# Side-chain changes in a nanobody against a Tannerella DUF4412 protein

The surface that this nanobody covers on its target, a DUF4412 domain-containing protein from Tannerella, is made mostly of β-strands, with several loops alongside. It mixes methionines and other nonpolar side chains with amides and acids. All structures and binding outcomes here come from computer prediction, and none has been measured in an experiment.

Target sequence: MKMRLFITGLLLLSGIRLSAQEMTKYGIKSAVIKKEVTTMGQKMQNTLYFDDYGKKEAAELHIKVTNMDKLMRTIVEGKTNVAIDLEEKKAYRMPASDEPKNYRNLTQEDRTKYNIREGGEEEIAGKLCKKYTLDIPQGDTKFQATVWIWEGIMLKFESVNEGQVVVTDEAKEIRENETIPADKFTIPEGFTVHEQK

Starting nanobody: QVQLQESGGGLVQAGGSLRLSCAASGTDFSISVVGWYRQAPGKERELVASIIRDGSTNYADSVKGRFTISRDNAKNTVYLQMNSLKPEDTAVYYCAVDDLWRVISNDSQIYWGQGTQVTVSS

Backbone model:
Amino acid sequence: MKMRLFITGLLLLSGIRLSAQEMTKYGIKSAVIKKEVTTMGQKMQNTLYFDDYGKKEAAELHIKVTNMDKLMRTIVEGKTNVAIDLEEKKAYRMPASDEPKNYRNLTQEDRTKYNIREGGEEEIAGKLCKKYTLDIPQGDTKFQATVWIWEGIMLKFESVNEGQVVVTDEAKEIRENETIPADKFTIPEGFTVHEQK
Amino acid sequence: QVQLQESGGGLVQAGGSLRLSCAASGTDFSISVVGWYRQAPGKERELVASIIRDGSTNYADSVKGRFTISRDNAKNTVYLQMNSLKPEDTAVYYCAVDDLWRVISNDSQIYWGQGTQVTVSS
């Protein structure tokens, strides 16, 4: 009976689609997210770019010094980050952060390693976020972080040392489904790639 | 494996000067926010001064005009020149860095040195 085989094939495809959907890092295809970073009393604009549900990620930090807007880009390359100094035409390979890889699919290993605690919901830049508190390893010690997650995307981050917030990074504007130039996700031609210092 | 090593602390009389140094490995100060914090006994650690890249500086009100933060990118080193020292400046001084490479998500975090003691006598 050919009809039974057709129905069986359809069910398998549906199951495969659901599994693939849940594995993506971000729940939306692409975005440009303008964020404000405050660290050590310094304020900077940090713009997150992603495409393909987070398979391509980059961030651009705008550092205004005197009359110049200095731009630093970071891209994700496998298990490393590549920091790109566009002014000096240099790139630096750095380890990826020690953090959960996918907030849309937190594993028991993640929850144990980072002591993940759920802290309710809060609206950030017009999006309802789930709030988590994490203990993040840093050498022989830890720091506490609070993160606000929407569709797997971190819209706000705070780090705490000795009861004080010392770093904040908060989304101010979100543009969903933007066309993102492909060169945001690559090291420009002619750049020198250096080892970490 | 960011490593920060402070030096230059010590005992000094009020009105005196000290220069603290912080040398780093595993990070590049030329592309980081680098700063000094201090912690007196029984008090919270507080920001003293910070510098970003090519010279945007920030100072706590209590040290403005007396302390100067600077850096030498060739040596991957940051300095805190402390003039007109007061007994209230007595604290452990910590070098701190926020590695700007880590600004993609929760990458922005502060790394700390072990600290150097500054004691200002009356």

Residues are numbered sequentially along each chain, without an antibody numbering scheme. At the start, the binder's CDR2 loop lies by target Q42, its CDR3 runs across target L61, M72 and F157, and several of its side chains gather around target M40. Each step alters the best design so far, called the parent, and is compared with it.

Step 1. The change is S50->I in CDR2, where the serine rests against target M40 and hydrogen bonds to both the M40 backbone and target Q42. Introducing it decreases the binder's predicted affinity, and the parent is kept. Isoleucine still touches M40 and Q42 but has no hydroxyl to bond with them, and binder L47 loses contact with M40. Nonpolar bulk seems a poor substitute for these hydrogen bonds.

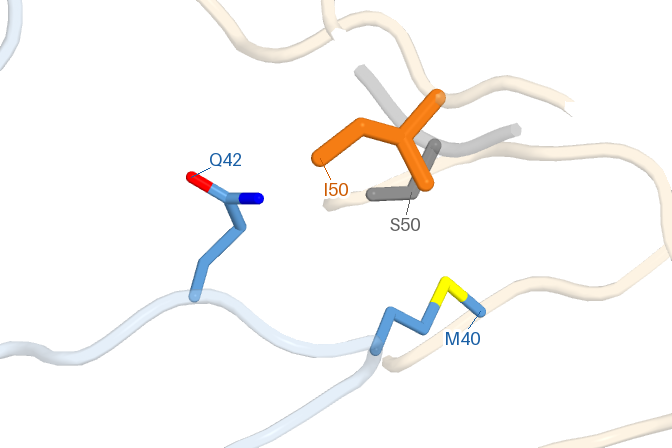
S50->I beside target M40 and Q42, with the old side chain in gray, the new one in orange and target residues in blue. Only one of the repeated predictions is pictured each time, with dashes for its possible hydrogen bonds; a bond that most other predictions lack is treated as absent in the text.

Step 2. S50->E replaces the same serine, while L100->F replaces a CDR3 leucine that lies against target M44, L61 and M72. Predicted binding deteriorates sharply versus the parent, and both changes are dropped. The binder cannot be placed reliably, so there are no new contacts to read. A charge next to M40 could be costly, as could a rigid ring at position 100, but this step cannot separate the two.

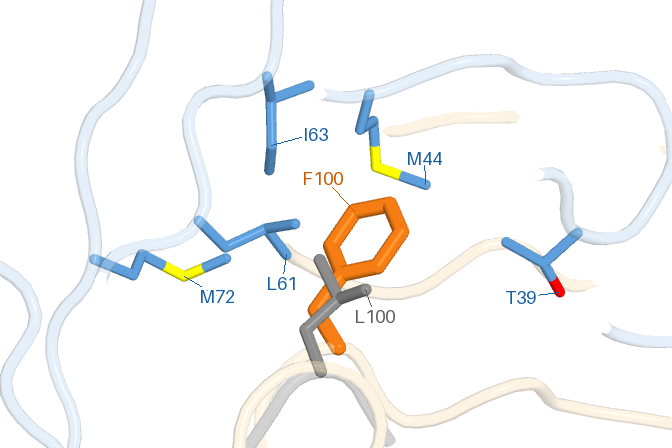
L100->F with target T39, M44, L61, I63 and M72.

Step 3. N58->Y alters a CDR2 residue that touches target G41. In this variant, predicted recognition of the target is about equal to that of the parent, which is retained. Tyrosine meets the same glycine and finds no further partner. Glycine offers only backbone, so the larger ring probably has little to gain.

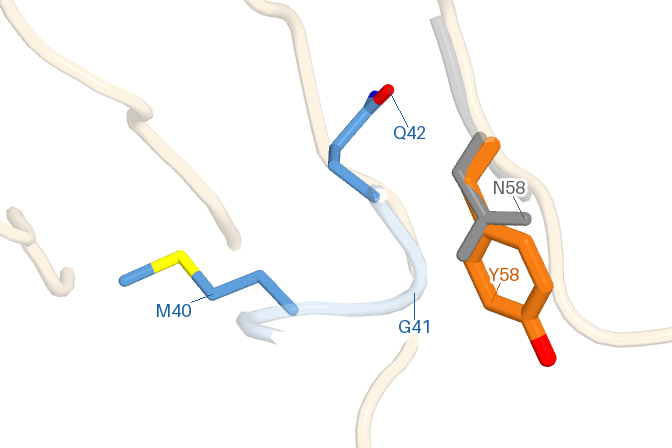
N58->Y with target M40, G41 and Q42.

Step 4. D28->N removes a charge from a CDR1 residue that grazes target Y92, and N58->Q lengthens the side chain next to target G41. Introducing the pair leaves predicted affinity essentially unchanged, and neither is kept. Binder N28 has no lasting contact with the target, while Q58 now leans on target Q42. Both positions appear peripheral enough to accept a conservative substitution.

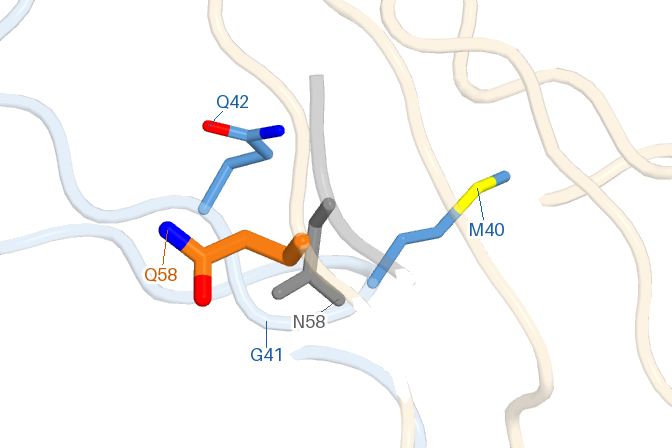
N58->Q with target M40, G41 and Q42.

Step 5. L100->S puts a small polar residue in place of the leucine that contacts target M44, L61 and M72. Predicted binding holds steady, and the parent stays. Serine only brushes L61, so most of the nonpolar contact at this position disappears at no evident cost. The contacts do not explain this, but it shows that a well-packed residue need not be an essential one.

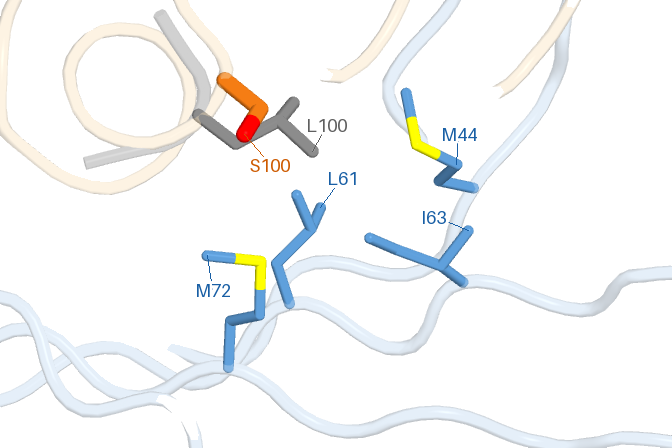
L100->S with target M44, L61, I63 and M72.

Step 6. G35->F adds a side chain to a CDR1 glycine that is in faint contact with target M40. Predicted recognition is far poorer than in the parent, and the change is discarded. No dependable arrangement of the complex emerges. Binder V33, Y37, L47 and A96 already surround M40, so the ring probably fills space that the methionine needs.

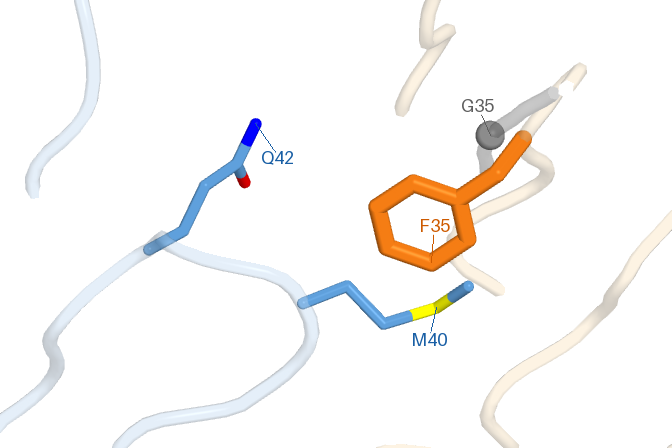
G35->F with target M40 and Q42.

Step 7. N106->S shortens a CDR3 residue that lies against target E99, M154 and F157. Introducing it increases predicted affinity, and this variant becomes the parent. Serine keeps the contact with F157 and hydrogen bonds to E99, while neighboring binder D107 gains a bond to the backbone of target S97. A smaller residue may let the loop settle more comfortably. The gain comes despite the loss of a salt bridge between binder R53 and target D85.

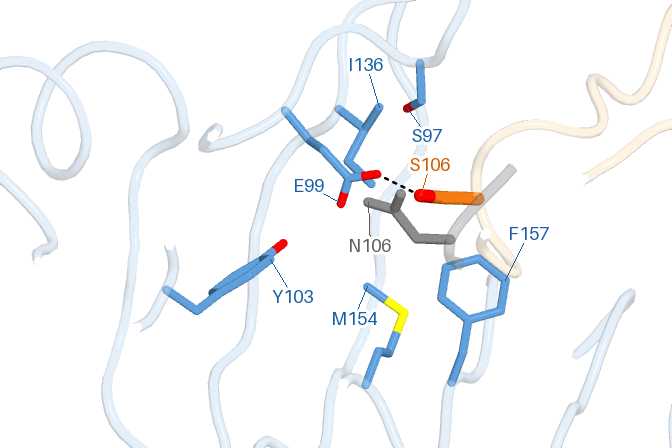
N106->S with target S97, E99, M154 and F157.

Step 8. D54->L replaces a CDR2 aspartate that began near target K70 and E87 but has no stable contact in the current parent. Predicted binding stays level, and the change is not adopted. Leucine also fails to engage the target, which probably explains why exchanging a charge for a nonpolar group matters so little.

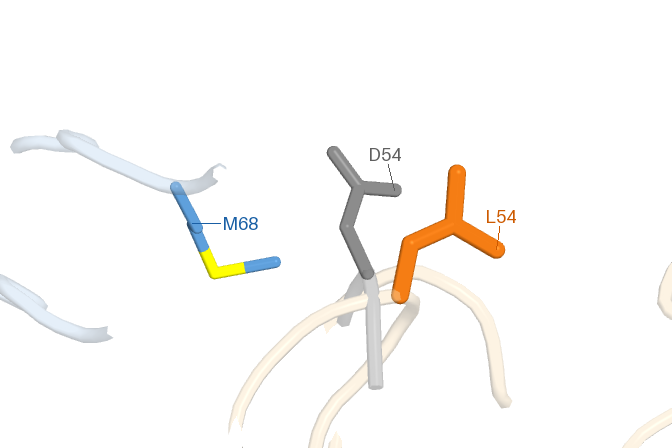
D54->L with target M68.

Step 9. G35->F, at the glycine near target M40, is now combined with I52->L, at a CDR2 residue touching target Q42 and I63. Predicted recognition is much poorer than in the parent, and the pair is rejected. The binder shifts on the target: L52 meets target M68, F35 finds no consistent partner, and binder S50 loses its bond to the M40 backbone. Step 6 suggests that G35->F is enough to cause this loss, leaving the effect of I52->L unknown.

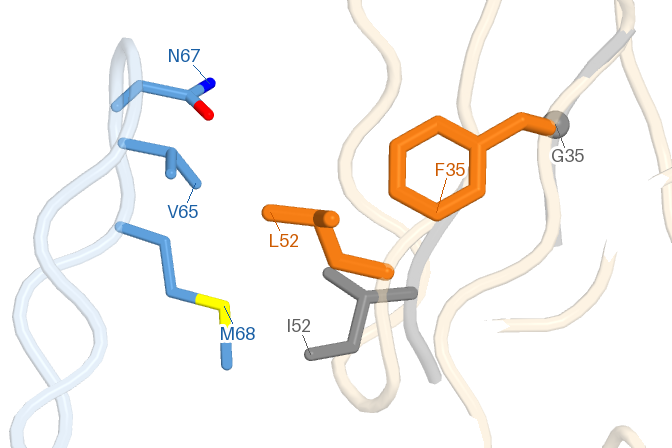
I52->L and G35->F, with the old binder laid onto the new pose, near target V65, N67 and M68.

Step 10. D99->E lengthens an acidic CDR3 residue that just reaches target M72. Introducing it leaves predicted affinity about where it was, so the parent stands. Glutamate holds no regular contact with the target. With the charge preserved and little contact to lose, a neutral result is reasonable.

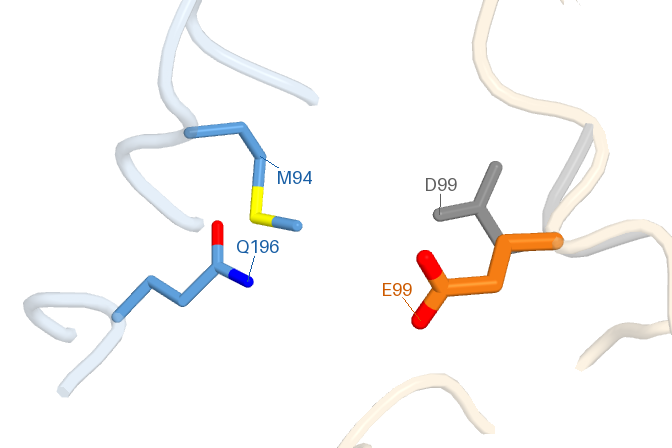
D99->E with target M94 and Q196.

Step 11. N58->T alters the residue beside target G41, and D107->R reverses a charge in CDR3. That aspartate hydrogen bonds to target N81 and the S97 backbone, but sits close to the like charge of target E99. Predicted binding holds steady, and neither change is carried forward. Binder T58 skims target M40, G41 and Q42, while R107 forms a salt bridge with E99 and touches target M154. The new charge pair may only compensate for the hydrogen bonds given up.

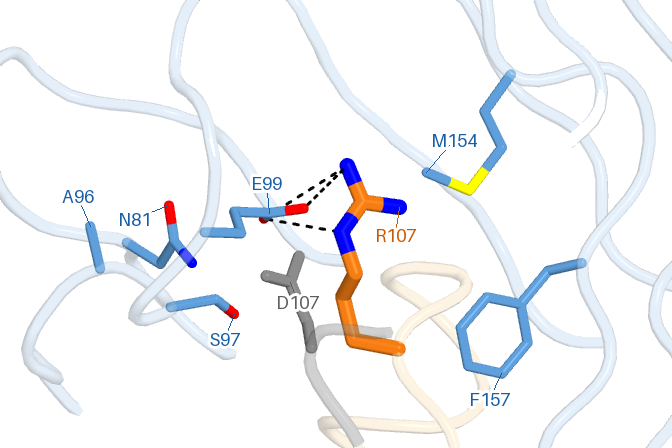
D107->R with target N81, S97, E99, M154 and F157.

Step 12. I51->L changes a CDR2 residue in marginal contact with target Q42, and L100->Y replaces the leucine against target M44, L61 and M72. Predicted recognition is poorer than in the parent, which remains in place. Binder L51 is as marginal as before. Y100 reaches target V37 but leaves M72, and adjacent binder W101 loses target I84. Since serine is tolerated at position 100, an awkward fit for the ring is plausible, although I51->L could also be responsible.

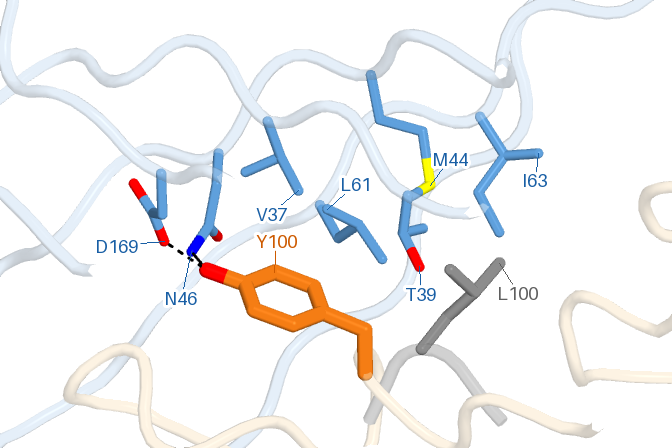
L100->Y with target V37, M44, L61 and I63.

Step 13. I52->H changes the residue against target Q42 and I63, while Y111->Q replaces a CDR3 tyrosine that lightly touches target Q138. Introducing them decreases predicted affinity, and both are set aside. Histidine keeps the old partners and adds target M44, and glutamine rests on Q138, but binder S56 loses a hydrogen bond to Q42. A polar ring may suit the nonpolar M44 and I63 poorly, though neither change is tested alone.

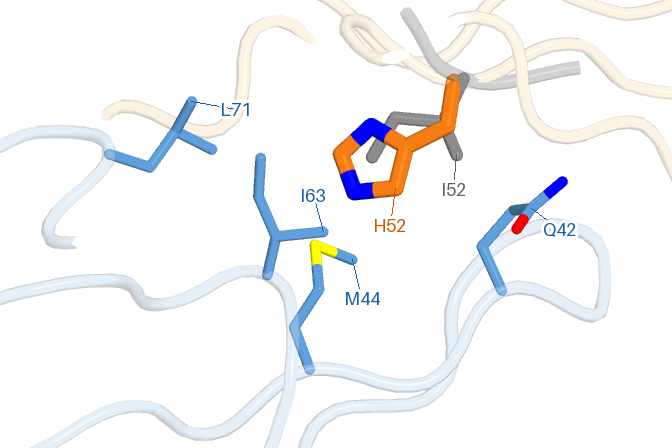
I52->H with target Q42, M44 and I63.

Step 14. D107->I replaces the aspartate that bonds to target N81 and S97 near E99, and Q109->N shortens a CDR3 residue lying on target Q138. Predicted binding improves, and the double variant becomes the parent. The binder shifts its position. I107 settles among target I136, F143, A145, V147, M154 and F157, with its backbone bonded to E99, while N109 hydrogen bonds to target Q138 and N161. Burying a nonpolar side chain, removing charge repulsion and forming amide bonds to polar neighbors could each help, so the credit belongs to the pair.

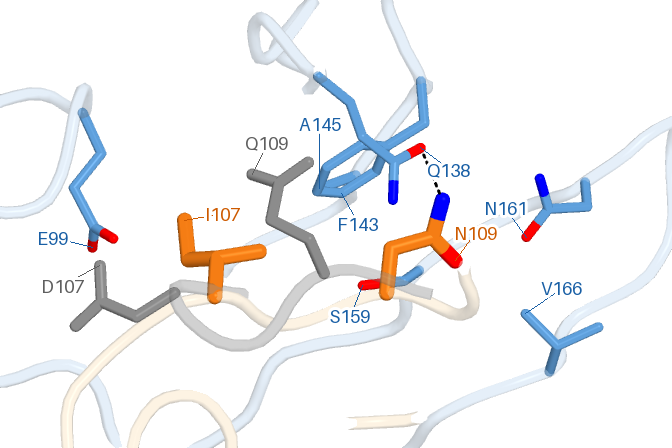
D107->I and Q109->N, with the old binder laid onto the new pose, near target E99, Q138, F143 and N161.

Step 15. T57->Q lengthens a CDR2 residue at the fringe of target Q42. Predicted recognition matches that of the parent, which is kept. Glutamine makes the same glancing contact, suggesting that this side chain contributes little to the interface.

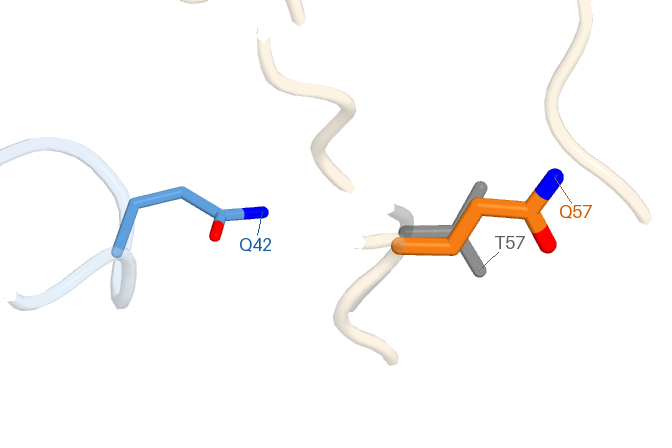
T57->Q with target Q42.

Step 16. I31->Y changes a CDR1 residue that initially touched target Y92 but has no persistent contact in the parent. S106->G removes a side chain that now only grazes target S97, E99 and F157. Introducing both increases predicted affinity, and they are kept. Tyrosine lies against target D85 and Y92 and hydrogen bonds to each, while glycine passes lightly over target N46, M154, F157 and D169. The ring's reach and hydroxyl offer a likely explanation, but a more pliable CDR3 may also contribute.

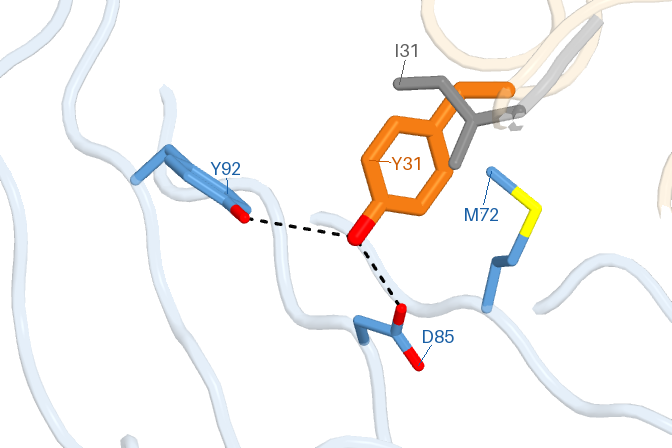
I31->Y with target M72, D85 and Y92.

The design from step 16 is the best overall. It carries I31->Y, S106->G, D107->I and Q109->N, has a confidently modelled interface, and is predicted to bind far better than the starting nanobody.

Final nanobody: QVQLQESGGGLVQAGGSLRLSCAASGTDFSYSVVGWYRQAPGKERELVASIIRDGSTNYADSVKGRFTISRDNAKNTVYLQMNSLKPEDTAVYYCAVDDLWRVISGISNIYWGQGTQVTVSS

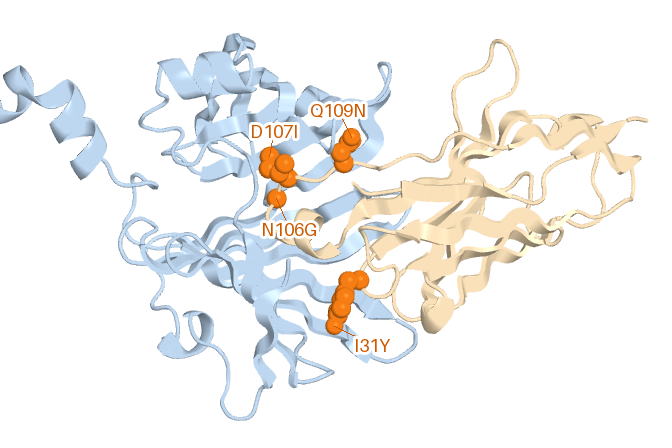
The whole final complex, with the target in pale blue, the binder in pale orange and the side chains that differ from the start as orange spheres.

Against this target, the predictions favor a binder that leaves room for target M40, with glycine at position 35 and a hydrogen-bonding serine at 50. In CDR3, binder W101, V103 and I104 cover the largely nonpolar surface around target L61, M72 and M94, although their importance is inferred from contacts alone. The favored loop continues with a small residue at 106, isoleucine at 107 against target M154 and F157, and asparagine at 109 bonded to target Q138, S159 and N161. Tyrosine at 31 adds contact with target D85 and Y92. The choices at 107 and 109 are supported only as a pair, as are tyrosine at 31 and glycine at 106.

Binder positions 28, 54, 57, 58 and 99 appear tolerant of the changes tried, and position 100 accepts serine. The predictions argue against a bulky ring at 35 and against trading the hydroxyl at 50 for nonpolar bulk. Less certainly, because each comes with a second change, they disfavor glutamate at 50, histidine at 52 and aromatic residues at 100.